User: The target is a bacterial BMC domain-containing protein.

Target sequence: MPFTAAIALLEFGSIAAGIEAGDAMVKRAALAVIRTGTVQPGRYLVLVGGEVGQVEEALAAADGVAASFVVDRMFLPDPHPQLATALTGARETGEGESLGIVETDSVAAIIRAADAGLKGALVTLREIFLADGLGGKGYLLFRGPLVEVEAAVELATARAGAGLVGSRVIAQLHDEMDENLAAAGSFSARVGE

Starting binder: MLNLIVVWRENDKGEYDVTLYDKDGKKYSSTYIYDTKSNLDLYLEMAESSPYIIGVIKLPKKR

Backbone model:
């Protein structure tokens, strides 16, 4: 079995604590990637990736300096490959079919939910949105055959747990809505078109 | 266990198409597009480390 590319994300309620935690993580572990930054509503996120053992060491280091400020977290030792495409900035080119929508109150929760749905059903992760412009919420769009979308949403909502805001399944999304979702931007920008 | 093959190419707009296939050659995902080489390279590095990825294939640039 080759090297595993684990990922983890911590959400901090304190920006100062999040910065300190990120520093502690990179000093403690040989991470393949670290990405940090502020998000609405004033949280600090730290996303790390690398070998499972190194990611675990990094998480322990963060807990050592800032555990009381962690408002949510996720750890995936074996994230689904489609999650990686979405997290690295890819956009999906498909259209039509049924749509599954899952909404959560945190970034960590929507990432956990996406992974569970992708692992349990034959769907495409059309889009994942992480906090900004959303008041700190996350949401995702699964696309695929109705039965697969229903299964993915069920698994994603179960994994989101207490972080779940809501979910919907739409059979055969109308083309007009498909176009509006694909053109997404701020509502004020869309109205001015 | 998932056993997926990453197939990618530069398209005629200078973007990068990525599609996942299963071990039997059946398309597993829709095609994803990366707008920059740097984001594609990050993904490919993660894919090469993934236990789910059994191969990475670069296709010729699309004309």
């Amino acid at each position: 079995m080759p090297f595993t590319a684990a990922i983890a994300l911590l959400e901090f309620g304190s920006i100062a604590a999040g910065i300190e935690a990120g520093d502690a993580m990179v000093k403690r572990a040989a991470l393949a990637v670290i990405r940090t930054g502020t998000v609405q509503p004033g949280r600090y996120l730290v996303l790390v990736g690398g070998e499972v053992g190194q990611v675990e060491e990094a998480l322990a280091a963060a807990d050592g300096v800032a555990a009381s400020f962690v408002v949510d977290r996720m750890f995936l030792p074996d994230p689904h490959p489609q999650l990686a495409t979405a997290l690295t900035g890819a956009r999906e080119t498909g259209e039509g079919e049924s749509l599954g929508i899952v909404e959560t109150d945190s970034v960590a929760a929507i990432i956990r939910a996406a992974d569970a749905g992708l692992k349990g059903a034959l769907v495409t992760l059309r889009e994942i949105f992480l906090a900004d412009g959303l008041g700190g919420k996350g949401y995702l769009l699964f696309r695929g055959p109705l039965v697969e979308v229903e299964a993915a949403v069920e698994l994603a909502t179960a994994r989101a747990g207490a972080g779940l805001v809501g979910s919907r399944v739409i059979a055969q999304l109308h083309d007009e809505m498909d176009e509006n979702l694909a053109a997404a931007g701020s509502f004020s920008a869309r109205v001015g078109e | 266990m998932l056993n997926l093959i990453v197939v990618w190419r530069e398209n005629d707009k200078g973007e990068y198409d990525v599609t996942l296939y299963d071990k039997d050659g059946k398309k597993y995902s829709s095609t994803y597009i990366y707008d920059t080489k740097s984001n594609l390279d990050l993904y490919l590095e993660m894919a090469e480390s993934s236990p789910y990825i059994i191969g990475v294939i670069k296709l010729p640039k699309k004309r």

Model: All structures and outcomes here are computed, so stronger and weaker refer to predicted interfaces, never to measured affinities.

User: Binder Tyr34, on strand 3, hydrogen-bonds to target Thr88 and the Thr85 backbone, and packs against Thr88, Gly89 and Ala90. Is the Y34S mutant's binding stronger or weaker?

Model: Much weaker, by prediction, and the mutant finds no reliable placement. Serine keeps a hydroxyl but probably cannot reach the same partners or replace the ring's packing. The starting design remains the baseline.

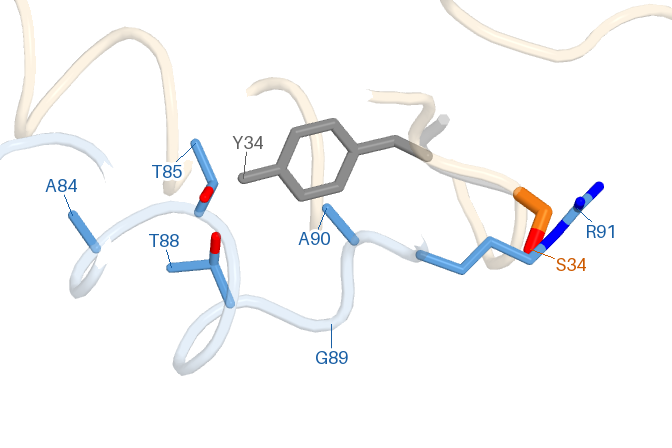
Y34S laid onto the baseline pose near target Thr85, Thr88 and Ala90, with the old side chain gray, the new one orange and target residues blue. Only one of the repeated predictions is pictured each time, with dashes for its possible hydrogen bonds; only those that persist from model to model count as bonds in the text.

User: On the same strand, Tyr32 lies against target Gln82, Thr85, Ala90 and Glu92, hydrogen-bonding to Gln82 and the Leu125 backbone. Does Y32W retain less affinity than the baseline?

Model: Yes, it is predicted to retain less, and is dropped. Its pose is uncertain, but tryptophan is bulkier and lacks the hydroxyl, so aromatic character alone seems insufficient here.

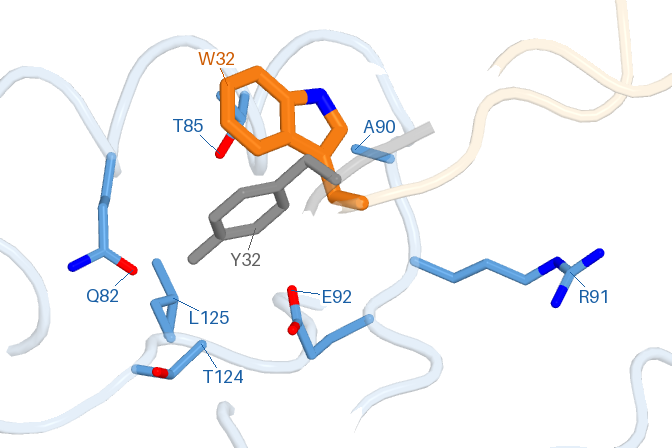
Y32W with target Gln82, Thr85, Glu92 and Leu125.

User: Tyr43, in the binder's helix, rests on target Ala84 and Thr85. Can Y43D be regarded as beneficial?

Model: No, it is predicted to be very detrimental, leaving no dependable pose. Aspartate likely sacrifices the ring's packing while putting a charge against a largely nonpolar patch. The baseline stands.

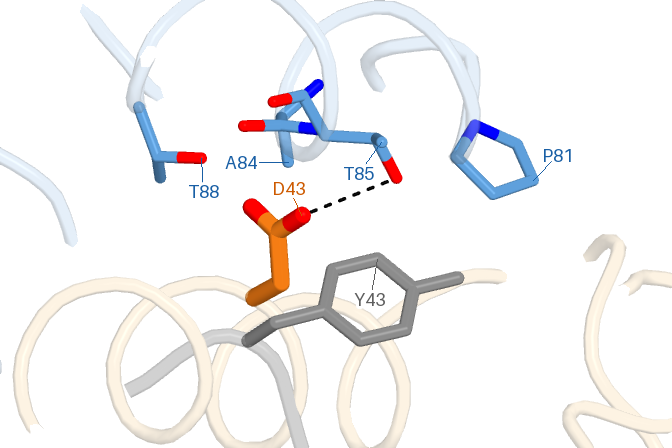
Y43D with target Pro81, Ala84 and Thr85.

User: In a binder loop, Pro51 grazes target Thr4 and Ile53 packs against target Pro81. If the binder carried P51H and I53Y, would binding get stronger?

Model: No, predicted binding stays about the same, so neither is kept. His51 packs against and hydrogen-bonds to target Asp78, while Tyr53 has no consistent partner. Elsewhere, binder Leu42 gains target Arg35 and binder Tyr28 loses its packing on target Leu122, among other shifts. Gains and losses may cancel.

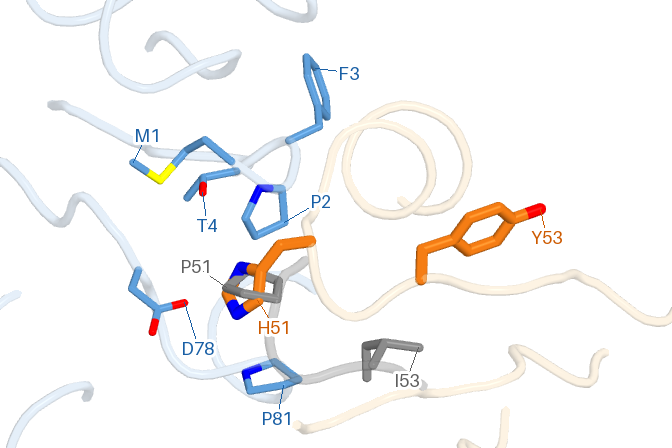
P51H and I53Y with target Thr4, Asp78 and Pro81.

User: Binder Ser30, just before strand 3, hydrogen-bonds to target Glu92 and Arg143, while helix residue Asn39 only brushes target Thr88. True or false: a mutant with S30Q and N39Q would outperform the baseline.

Model: False, it is predicted to underperform, with no trustworthy pose, and is set aside. Glutamine may be too long for serine's hydrogen bonds, though either change could be responsible.

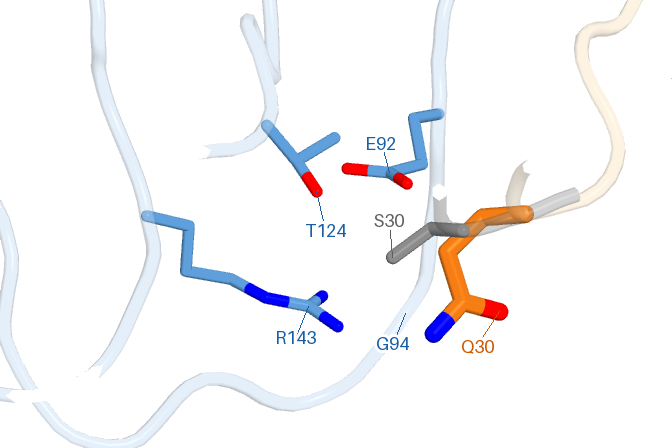
S30Q with target Glu92, Thr124 and Arg143.

User: Binder Tyr32 bridges target Gln82 and Leu125. Binder Tyr52, in a loop, hydrogen-bonds to target Asp78 and packs against it, Pro81 and Lys119. With Y32H and Y52D, is binding stronger or weaker?

Model: Weaker in the prediction, and the pose is unresolved. Histidine may fall short of tyrosine's partners, and the new aspartate could repel target Asp78. These effects cannot be separated, and neither change is kept.

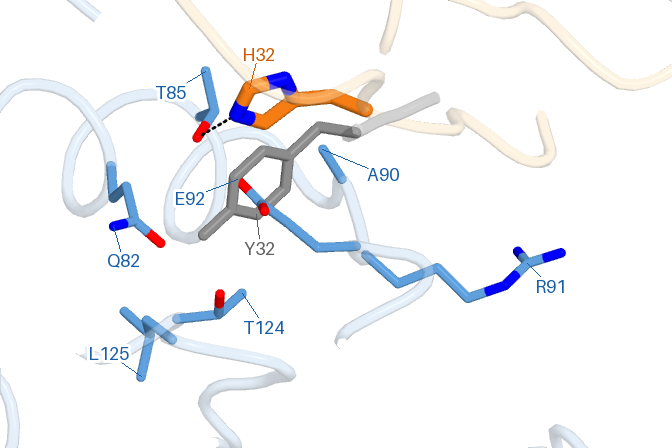
Y32H with target Gln82, Thr85, Glu92 and Leu125.

User: Met46, in the binder's helix, packs against target Ala84. Does M46F retain less affinity than the baseline?

Model: No, it is predicted to hold far more, and becomes the baseline. Phe46 contacts target Phe3, Ala5, Pro81 and Ala84, with a backbone hydrogen bond to Phe3. Binder Tyr43 also gains a hydrogen bond to the target's Pro81 backbone. The broad, rigid ring probably fills a hydrophobic hollow that methionine only partly occupies.

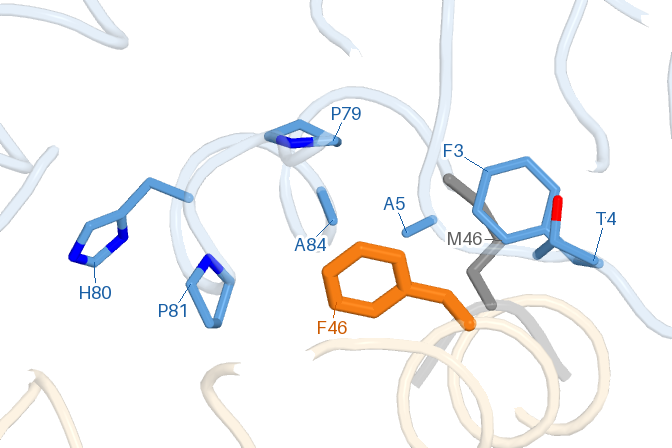
M46F with target Phe3, Ala5, Pro81 and Ala84.

User: Binder Ser49, late in the helix, packs against target Thr4 and Ala5, while binder Pro51 skims target Ala5 and Asp78. Can S49G with P51K be regarded as beneficial?

Model: Yes, the pair is predicted to be beneficial, and both join the baseline. Lys51 forms a salt bridge with target Asp78, although binder Tyr52 loses its hydrogen bond there. Gly49 touches Thr4 and Ala5 only lightly. Charge pairing is a plausible explanation, but neither change is tested alone.

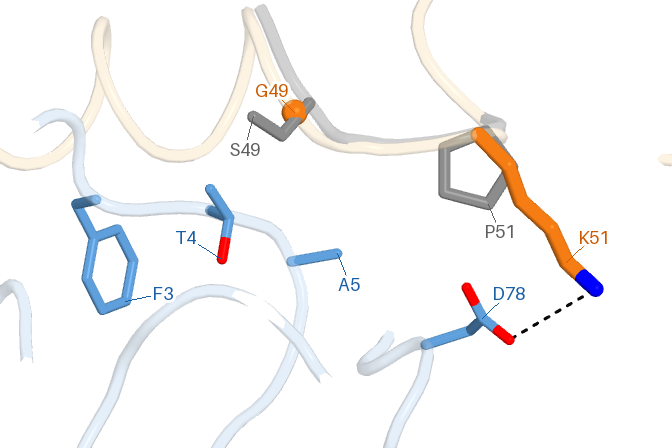
S49G and P51K with target Thr4, Ala5 and Asp78.

User: Binder Phe46 now sits among target Ala5, Pro79, Pro81 and Ala84. If the binder carried F46R, would binding get stronger?

Model: No, it is predicted to weaken sharply. The binder adopts a different pose, where Arg46 forms a salt bridge with target Glu148, hydrogen-bonds to the Gly120 backbone and packs against Ala151. The original hollow presumably cannot accommodate a charge, so Phe46 stays.

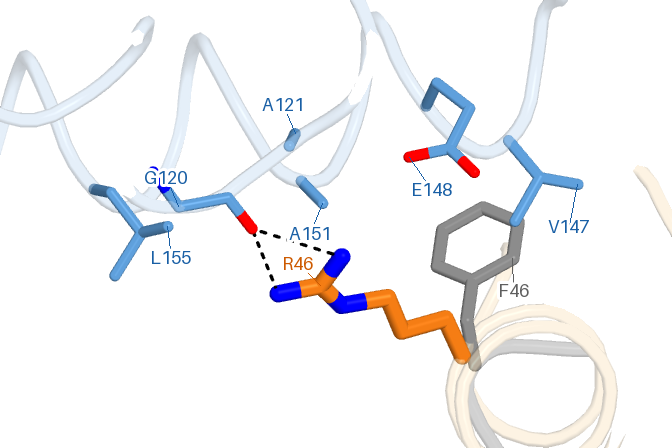
F46R with target Gly120, Glu148 and Ala151, the old binder laid onto the new pose.

User: Binder Tyr32 still hydrogen-bonds to target Gln82 and Leu125 and covers Thr85, Ala90 and Glu92. True or false: Y32T would outperform the baseline.

Model: False, it is predicted to underperform badly, without a credible pose. Threonine suits strands but is probably too short for these contacts. Together with the tryptophan and histidine mutants, this suggests the site needs both tyrosine's shape and its distant hydroxyl. Tyr32 stays.

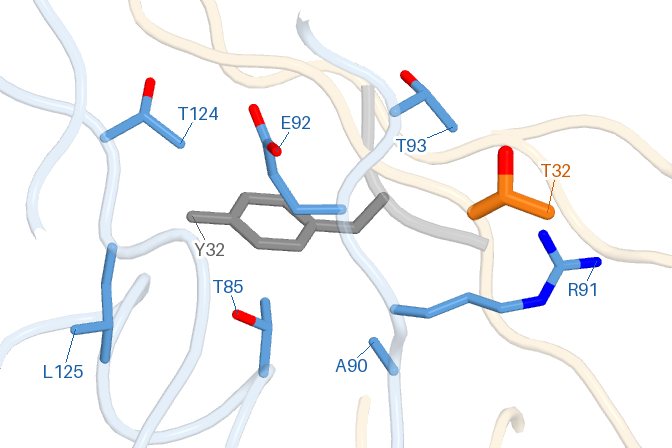
Y32T laid onto the baseline pose near target Thr85, Ala90, Glu92 and Leu125.

User: In the binder's helix, Tyr43 packs against target Ala84 and Thr85 and hydrogen-bonds to the Pro81 backbone, while Glu45 touches target Phe3. With Y43F and E45F, is binding stronger or weaker?

Model: Stronger, as modelled, making this the baseline. Phe43 keeps the packing without the hydrogen bond, and Phe45 spreads over target Phe3, Ala5, Ala32 and Gly50. Binder Phe46 trades target Pro79 and Pro81 for Ile7 and Val33, and binder Leu42 gains target Ala32. Wider hydrophobic coverage likely helps, though the credit belongs to the pair.

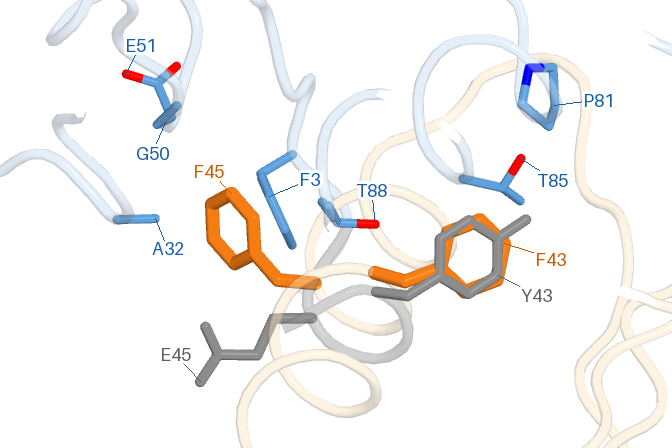
Y43F and E45F with target Phe3, Ala32, Gly50 and Thr85.

User: Binder Phe43 rests on target Ala84 and Thr85, and binder Gly49 now shares a backbone hydrogen bond with target Ala5. Does a mutant with F43M and G49V retain less affinity?

Model: Yes, far less is predicted, and no convincing pose emerges. Branched valine may obstruct the close backbone approach, and methionine may pack less well than a ring. Either could explain it, and both are discarded.

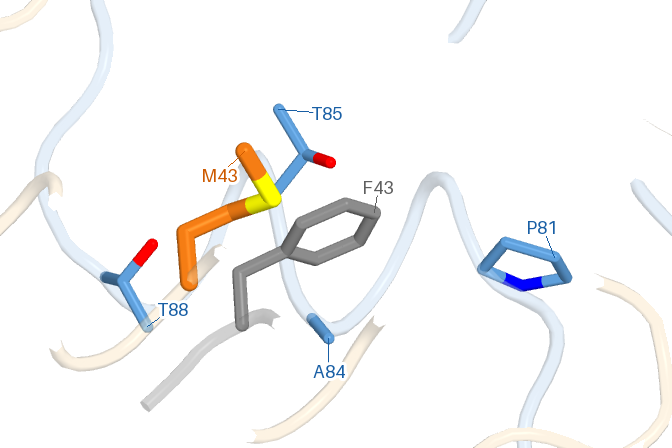
F43M with target Pro81, Ala84 and Thr85.

User: Can F43A, replacing only the binder ring that covers target Ala84 and Thr85, be regarded as beneficial?

Model: No, it is predicted to be detrimental, so Phe43 stays. Ala43 merely grazes target Thr88. Binder Tyr34 gains packing on target Thr85, while binder Tyr52 loses its hydrogen bond to target Asp78, which the current baseline has regained. A methyl group seems too small to cover this patch.

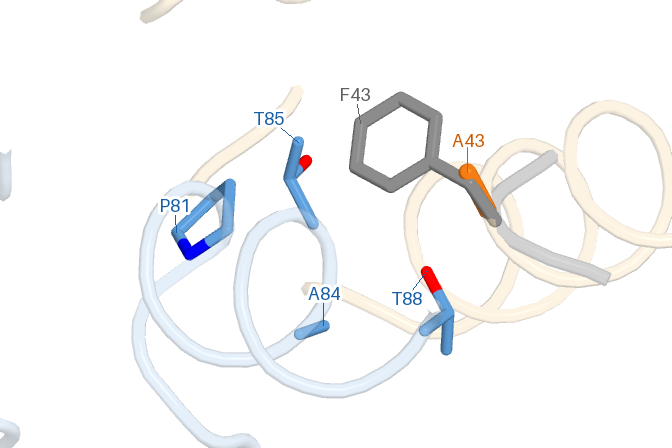
F43A with target Ala84, Thr85 and Thr88.

User: Binder Ser30 hydrogen-bonds to target Glu92 and, through its backbone, Thr124. Binder Phe43 lies on target Ala84 and Thr85. If the binder carried S30W and F43N, would binding get stronger?

Model: No, a large weakening is predicted, and the baseline holds. Trp30 packs against target Glu92, Gly94 and Glu95, hydrogen-bonding to the Glu95 backbone, and Asn43 hydrogen-bonds to target Thr85. Binder Lys51 and Tyr52 lose their polar bonds to target Asp78. The new contacts apparently cannot replace the old, though the blame cannot be divided.

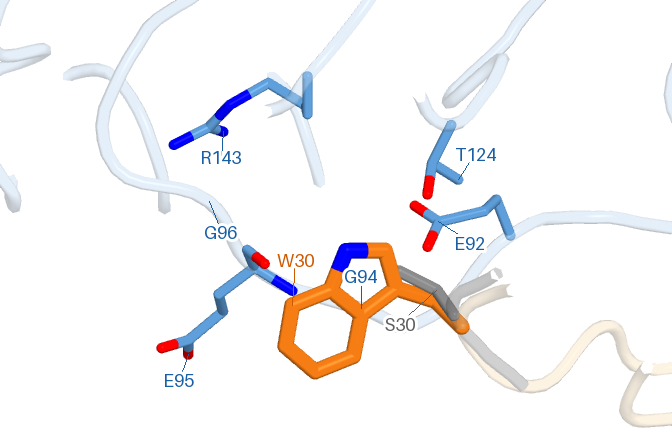
S30W with target Glu92, Gly94 and Glu95.

User: Binder Asp35, just after strand 3, forms a salt bridge with target Arg91. True or false: D35E would outperform the baseline.

Model: False, the two are predicted to roughly tie, and Asp35 is kept. Glu35 makes only glancing contact with Arg91. The bridge may matter little, perhaps because binder Glu15 also pairs with that arginine.

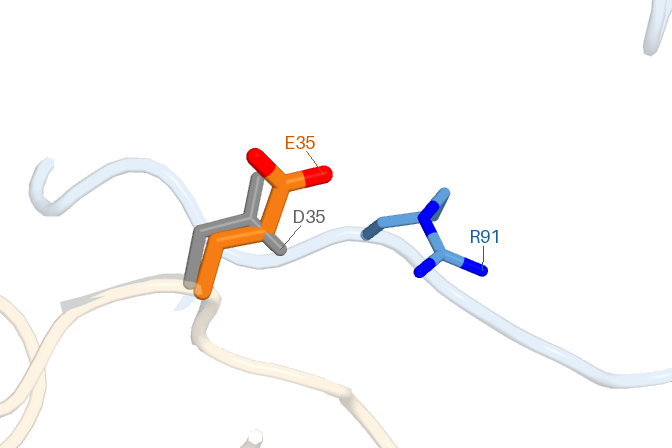
D35E with target Arg91.

User: Which design is best overall?

Model: The one carrying Y43F, E45F, M46F, S49G and P51K. It is predicted to bind far better than the start, with a confidently modelled interface.

Final binder: MLNLIVVWRENDKGEYDVTLYDKDGKKYSSTYIYDTKSNLDLFLFFAEGSKYIIGVIKLPKKR

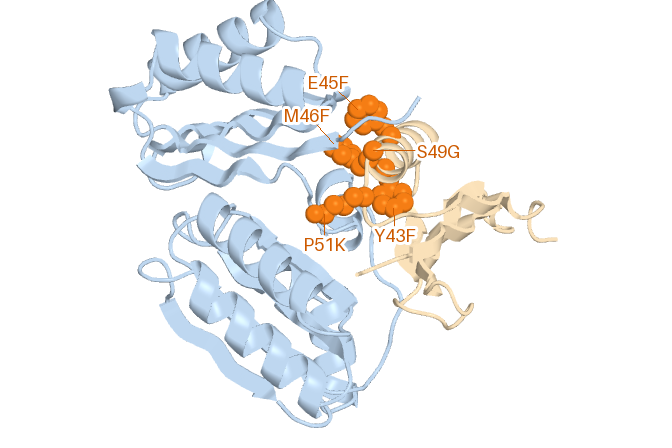
The final complex, target pale blue and binder pale orange, with side chains that differ from the start as orange spheres.

User: What does this target want from a binder?

Model: The predictions favor a strand whose Thr31 and Ile33 pair backbone to backbone with target Thr93 and Arg91, with tyrosines at binder positions 32 and 34 supplying both packing and hydrogen bonds.

They also favor an aromatic helix face: binder Phe43 over target Ala84 and Thr85, and binder Phe45 and Phe46 on the hydrophobic surface around target Phe3, Ala5, Ile7 and Val33. Phe46 is the clearest single gain. With evidence only from paired changes, they support small residues at binder positions 30 and 49, and binder Lys51 and Tyr52 beside target Asp78.

They disfavor replacing binder Tyr32, shortening Tyr34, shrinking the ring at position 43, and placing charges at 43 or 46, where shape and nonpolar coverage appear to count most.